# Nanobody mutations at a cupin sheet

The site on this cupin from Gammaproteobacteria is made mostly of beta strands, where nonpolar side chains lie among polar and charged ones. A binder has to cover the greasy surface while giving any buried polar group a partner in place of water. All structures and binding outcomes described here are predictions from a model, not measurements.

Target: MAKPKNRADLPEGFTYRGTLPTDPNGVELMLEGWDAGTSEPPHCHPGDDMTVMSQGEMHVQFYVVENNKLVKDGPVEIYKQGETAYIRKGQIHSVNYVNTCKLVYVHNGAFDFIESELPMADDA

Starting nanobody: EVQLVESGGGLVQPGGSLTLSCAASGFTVSSYLMAWYRQAPGKKRELVAGISMDGRIFYMDSVKGRFTISRDNAKNSVYLQMNSLRAEDTAVYYCAAVDITGDLELYWGQGTLVTVSS

Here is the predicted structure of the unmutated complex.
Amino acid sequence: MAKPKNRADLPEGFTYRGTLPTDPNGVELMLEGWDAGTSEPPHCHPGDDMTVMSQGEMHVQFYVVENNKLVKDGPVEIYKQGETAYIRKGQIHSVNYVNTCKLVYVHNGAFDFIESELPMADDA
Amino acid sequence: EVQLVESGGGLVQPGGSLTLSCAASGFTVSSYLMAWYRQAPGKKRELVAGISMDGRIFYMDSVKGRFTISRDNAKNSVYLQMNSLRAEDTAVYYCAAVDITGDLELYWGQGTLVTVSS
């Protein structure tokens, strides 16, 4: 399920407050909450972003595309309070929120949630 | 009590440089996400640059390579070095802080005016 762009129909277990810029292509800072056990499927964004953890433990798995399939790109990265995840434009990743998380999300440019429709390499 | 006091704004010619300072009290700058915002007349505030507790830095695209954010923990201060200034950089610049150990409260300074004009 794609994440809505600053809309009231947010995913279950997700809340946010934002400092939206006048220019919709500007930098935005979002103050987010995620309930324990929520997740985001493999997806990417049209701009770079940064996530600073305030509370909880966030797990990020990166992927690359090989032969039209998603292949895990390195180990799961774990982020806790005070730590920062930096995700570059187009970098495919999935996210698991192990416990209740609060975080600051900063994105450059218009926000979009581009879900990957490719199967995992091990699906065959 | 959290307080943020900006200084260093002024009038500068295009291509010039200016250093903004943000003196913090009531908290340690290394414990908060620190950021600079700016607001041009008739526009909403926009995020310019930030520095996280572990030292990761971000910039809006139009200032990347021209502006440098830094933090001096001994002086409990954050700075914005602005080089190669352009007319579109004219704005009131605000220091902001997010308490990432609490309820994600966003604190603001009073602002300092930067005018870039020939």

Numbering is sequential along each chain and follows no antibody scheme. Every mutation is in the binder, and each step builds on the best design so far.

## Step 1: L104->E

L104->E, in CDR3, makes the nanobody more likely to bind, by the model, and is carried forward. Leucine rests against target L31 and S54. Glutamate instead forms a salt bridge with target R17 and keeps the backbone hydrogen bond to it. The charge pairing probably outweighs the hydrogen bonds lost at binder R56, I100 and D103.

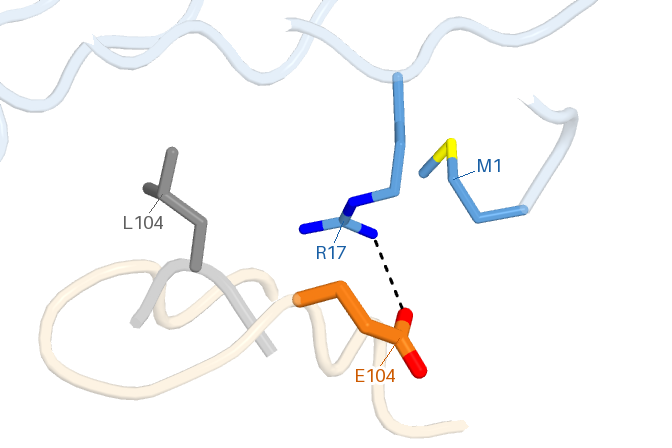
L104->E, with the old side chain in gray, the new one in orange, and target M1 and R17 in blue. Throughout, dashed lines are the polar contacts of just the one model drawn; the text follows the consensus of the predictions, so the two can differ.

## Step 2: S52->R

With S52->R in CDR2, the model finds binding far less likely. Serine sits against target V52, whereas the arginine variant cannot be placed reliably. A long, charged side chain may not fit so close to the sheet.

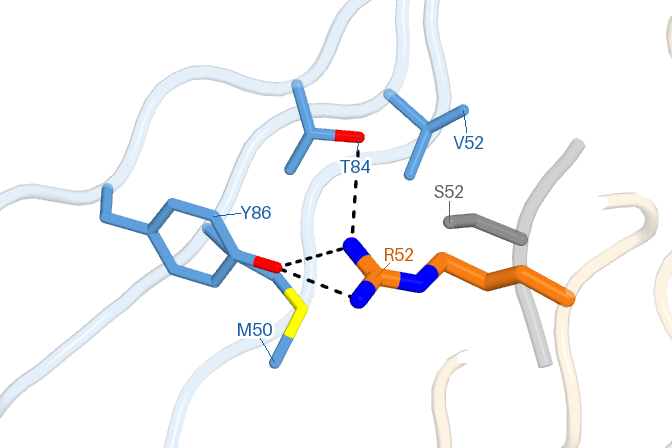
S52->R beside target M50, V52, T84 and Y86.

## Step 3: D54->L

D54->L, also in CDR2, sharply lowers the predicted chance of binding. Aspartate lies against target G82 and E83 and hydrogen-bonds to the backbone and side chain of target T84. Leucine's side chain cannot make such bonds, which may be part of why no dependable complex emerges.

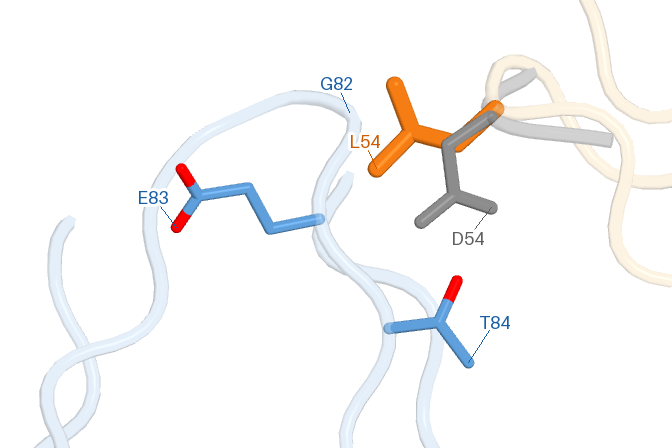
D54->L overlaid on the earlier pose, near target G82, E83 and T84.

## Step 4: D54->K/E104->L

The pair D54->K/E104->L is less likely to bind, by the model. Lysine only grazes target G82 and lacks aspartate's bonds to target T84. Leucine meets target L31, S54, K102 and L103 but gives up the salt bridge to R17. Either loss could matter, and this step cannot separate them.

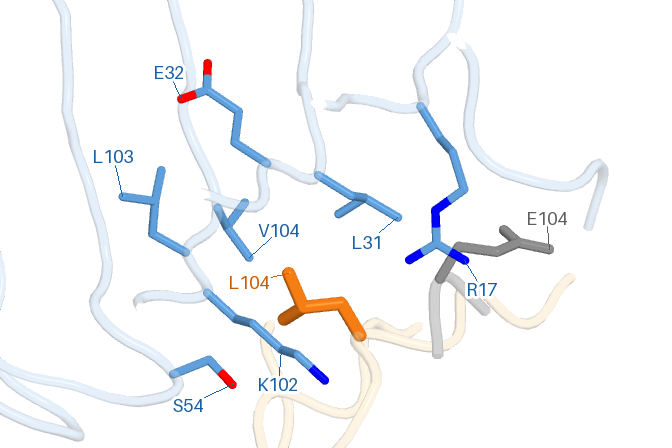
E104->L among target residues including R17, L31, S54, K102 and L103.

## Step 5: D103->G/L106->F

Predicted binding becomes less likely with D103->G/L106->F in CDR3. Binder position 103 only brushes target R17 before and after, while phenylalanine reaches target L29 and L31 where leucine has no stable contact. Binder E104 loses its salt bridge, however, which may cost more than the new packing earns. Neither mutation can be blamed alone.

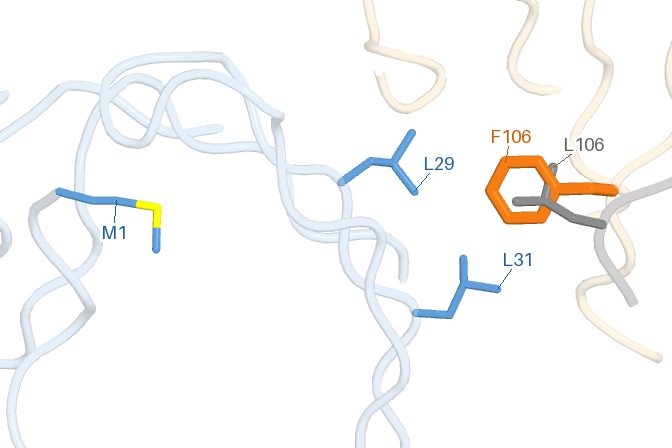
L106->F with target M1, L29 and L31.

## Step 6: L106->W

L106->W leaves the design far less likely to bind in the model. Leucine has no lasting target contact to lose, and the tryptophan variant has no reliable placement, so contacts do not explain the drop. Excess bulk is one possibility.

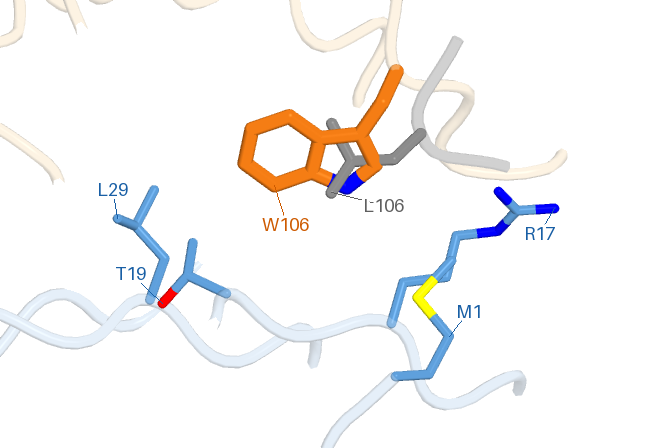
L106->W near target M1, R17, T19 and L29.

## Step 7: M53->I

The model rates M53->I, in CDR2, as less likely to bind. Methionine spans target V52 and G82, while isoleucine keeps only G82. The shorter, branched side chain seems to lack the reach, and new hydrogen bonds from binder D103 and E104 apparently do not compensate.

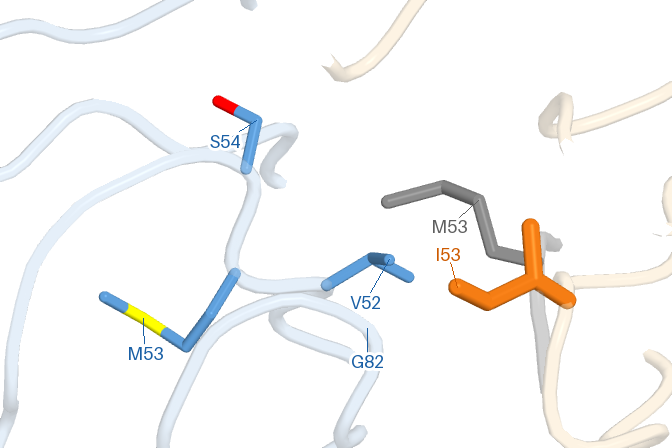
Binder M53->I facing target V52, M53, S54 and G82.

## Step 8: G102->A

G102->A in CDR3 reduces the modelled likelihood of binding. Glycine's backbone hydrogen-bonds to target K102, which alanine scarcely reaches, and binder D54 loses contact with target E83. The added methyl group may shift the loop away from that backbone bond.

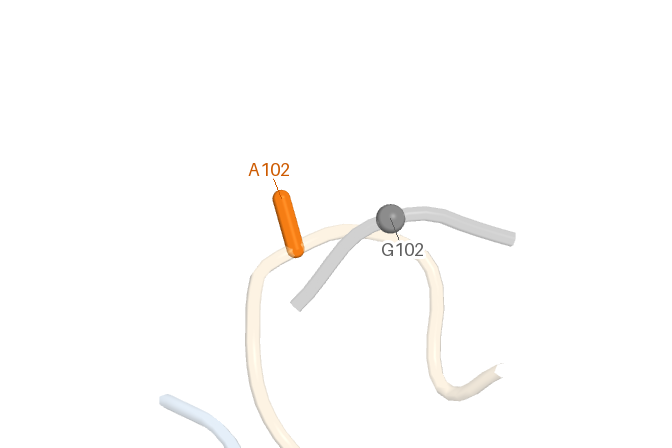
G102->A, with no target residue close enough to be drawn.

## Step 9: D54->F

With D54->F, binding is much less likely, by the model. Phenylalanine replaces the carboxylate that bonds to target T84 with a large nonpolar ring, and no trustworthy pose results. Both size and lost polarity may contribute.

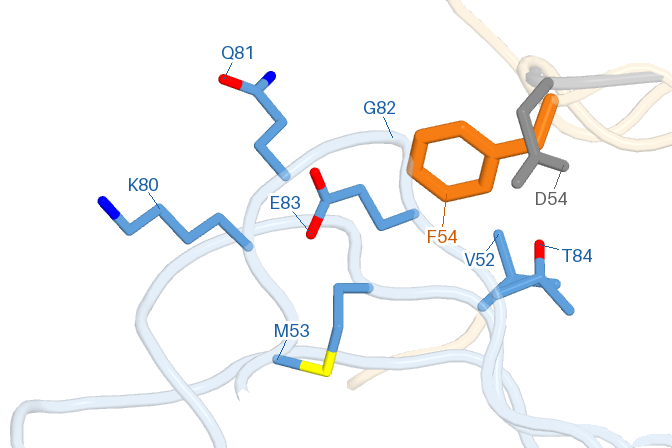
D54->F overlaid on the earlier pose, with target V52, M53 and K80 through T84.

## Step 10: R56->N/I100->V

R56->N/I100->V, spanning CDR2 and CDR3, is predicted to be less likely to bind. Asparagine stays against target T84 but loses arginine's contact with M50. Valine, like isoleucine, touches target S54. The salt bridge from binder E104 to target R17 also disappears, so the cost may be partly indirect and cannot be assigned to either mutation.

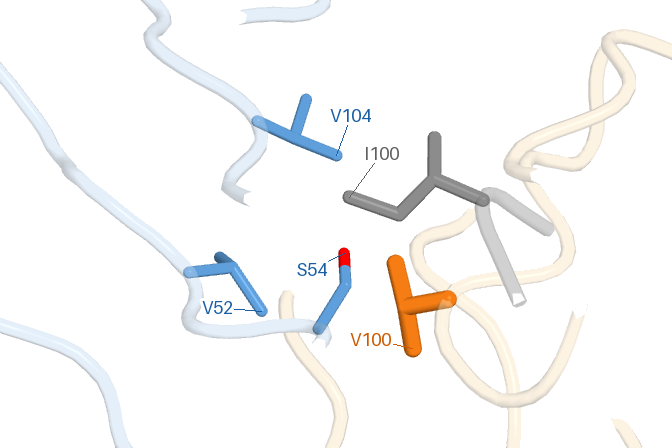
I100->V beside target V52, S54 and V104.

## Step 11: F58->L

F58->L in CDR2 raises the predicted likelihood of binding and joins E104 in the best design so far. Phenylalanine contacts target V27, M50 and V106. Leucine gives up V27 but adds target D48, D49, Y86, H107 and N108. Binder framework residue Y37 also comes against target E28 and L29, hydrogen-bonding to the E28 backbone. The smaller hydrophobic side chain plausibly lets the nanobody settle closer to the sheet.

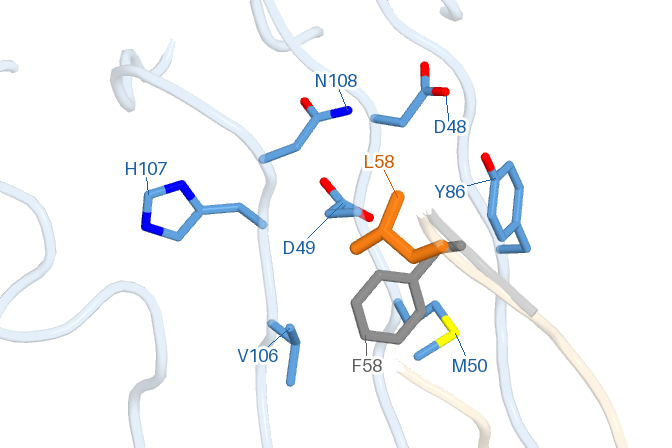
F58->L among target D48, D49, M50, Y86, V106, H107 and N108.

## Step 12: D54->N

D54->N makes binding far less likely in the model. Aspartate lies against target E83 and T84 and hydrogen-bonds to the latter, while asparagine makes only glancing contact with T84. Binder R56 ends up near the like-charged target R88, and binder R45 leaves target V27. Since asparagine is about the size of aspartate, the negative charge appears to matter.

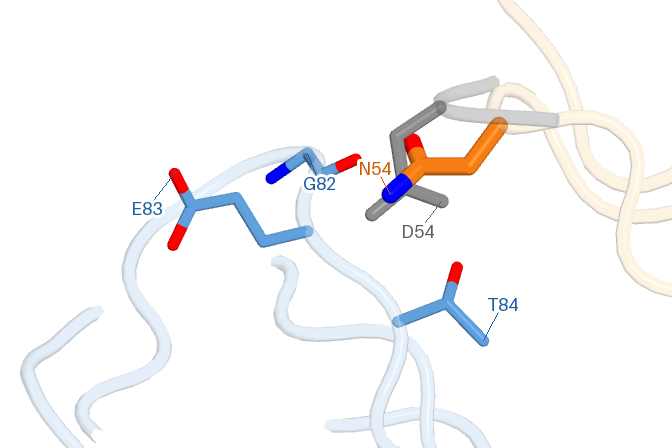
D54->N next to target G82, E83 and T84.

## Step 13: D54->Y

For D54->Y, the computed chance of binding falls steeply. Aspartate's bonds to target T84 give way to a complex the model cannot settle. Tyrosine's hydroxyl, at the end of a bulky ring, seems a poor substitute for a compact carboxylate.

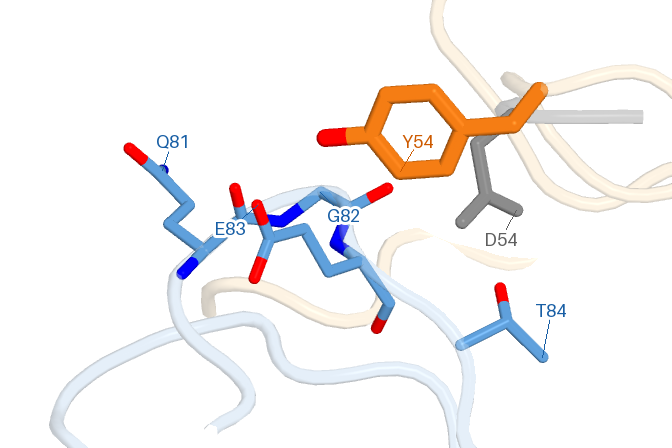
D54->Y overlaid on the earlier pose, near target Q81, G82, E83 and T84.

## Step 14: D54->K/V98->W

D54->K/V98->W is far less likely to bind, by the model. Beforehand, aspartate bonds to target T84 and the CDR3 valine rests on target V104; afterward, the pose is uncertain. Charge reversal and crowding by tryptophan are both plausible causes, but neither is tested alone.

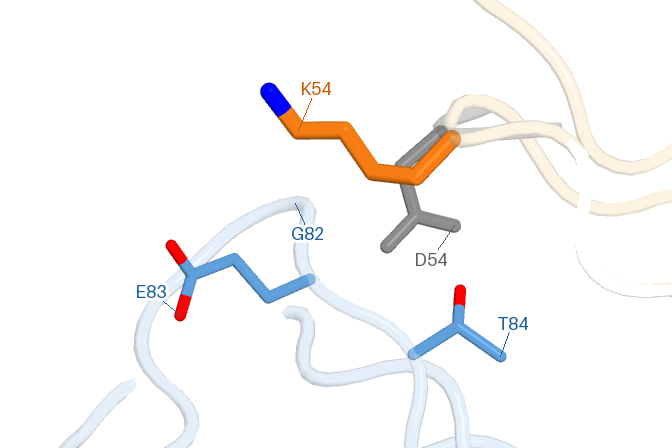
D54->K with target G82, E83 and T84.

## Step 15: S52->A/G102->P

The model judges S52->A/G102->P more likely to bind, and both mutations are kept. Alanine stays against target T84 without serine's hydrogen bond. Proline meets target Q55 and makes a backbone hydrogen bond to target K102, which glycine only skims in the preceding best design. Binder I100 gains contact with target V52 and a backbone bond to Q81, and binder R45 pairs its backbone with that of target E28.

Proline may hold CDR3 in a useful shape that alanine at 102 does not, although the gain belongs to the pair. Binder D54 loses its contacts with target T84 here, so those hydrogen bonds cannot be essential in every pose.

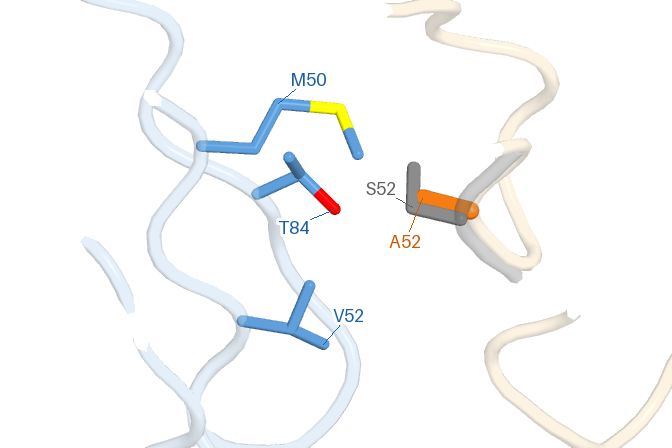
S52->A beside target M50, V52 and T84.

## S52->A/F58->L/G102->P/L104->E

The best design overall carries these four mutations. By the model, it is far more likely to bind than the starting nanobody, and its interface is predicted with confidence.

Final nanobody: EVQLVESGGGLVQPGGSLTLSCAASGFTVSSYLMAWYRQAPGKKRELVAGIAMDGRILYMDSVKGRFTISRDNAKNSVYLQMNSLRAEDTAVYYCAAVDITPDEELYWGQGTLVTVSS

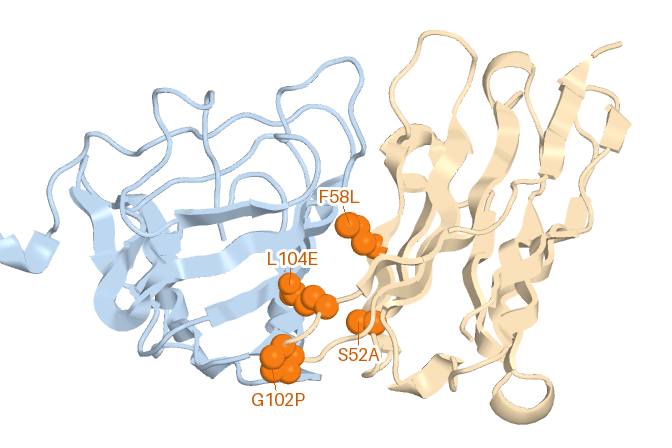
The final complex, with the target in pale blue, the binder in pale orange and the mutated side chains as orange spheres.

## What this target wants from a binder

The predictions favor moderately sized nonpolar side chains over the sheet. Binder L33, M53, V98 and I100 together cover target V52 and V104, while binder L58 sits by target M50, Y86 and V106. Methionine is preferred to isoleucine at binder position 53, and leucine to phenylalanine at 58. A small residue at 52 and proline at 102 are favored as a pair.

Around that center, the modelled interface pairs opposite charges: binder E104 with target R17, binder K44 with target E28, binder D61 with target K89, and binder K64 with target D48. Only the first is probed by mutation. The framework also contributes, with binder Y37, R45 and L47 holding the target loop around E28.

The predictions argue for keeping aspartate at binder position 54, since every variant that replaces it fares worse, although the final contacts do not explain why. They disfavor arginine at binder position 52, alanine at 102 and tryptophan at 106, along with combinations that break the salt bridge to target R17.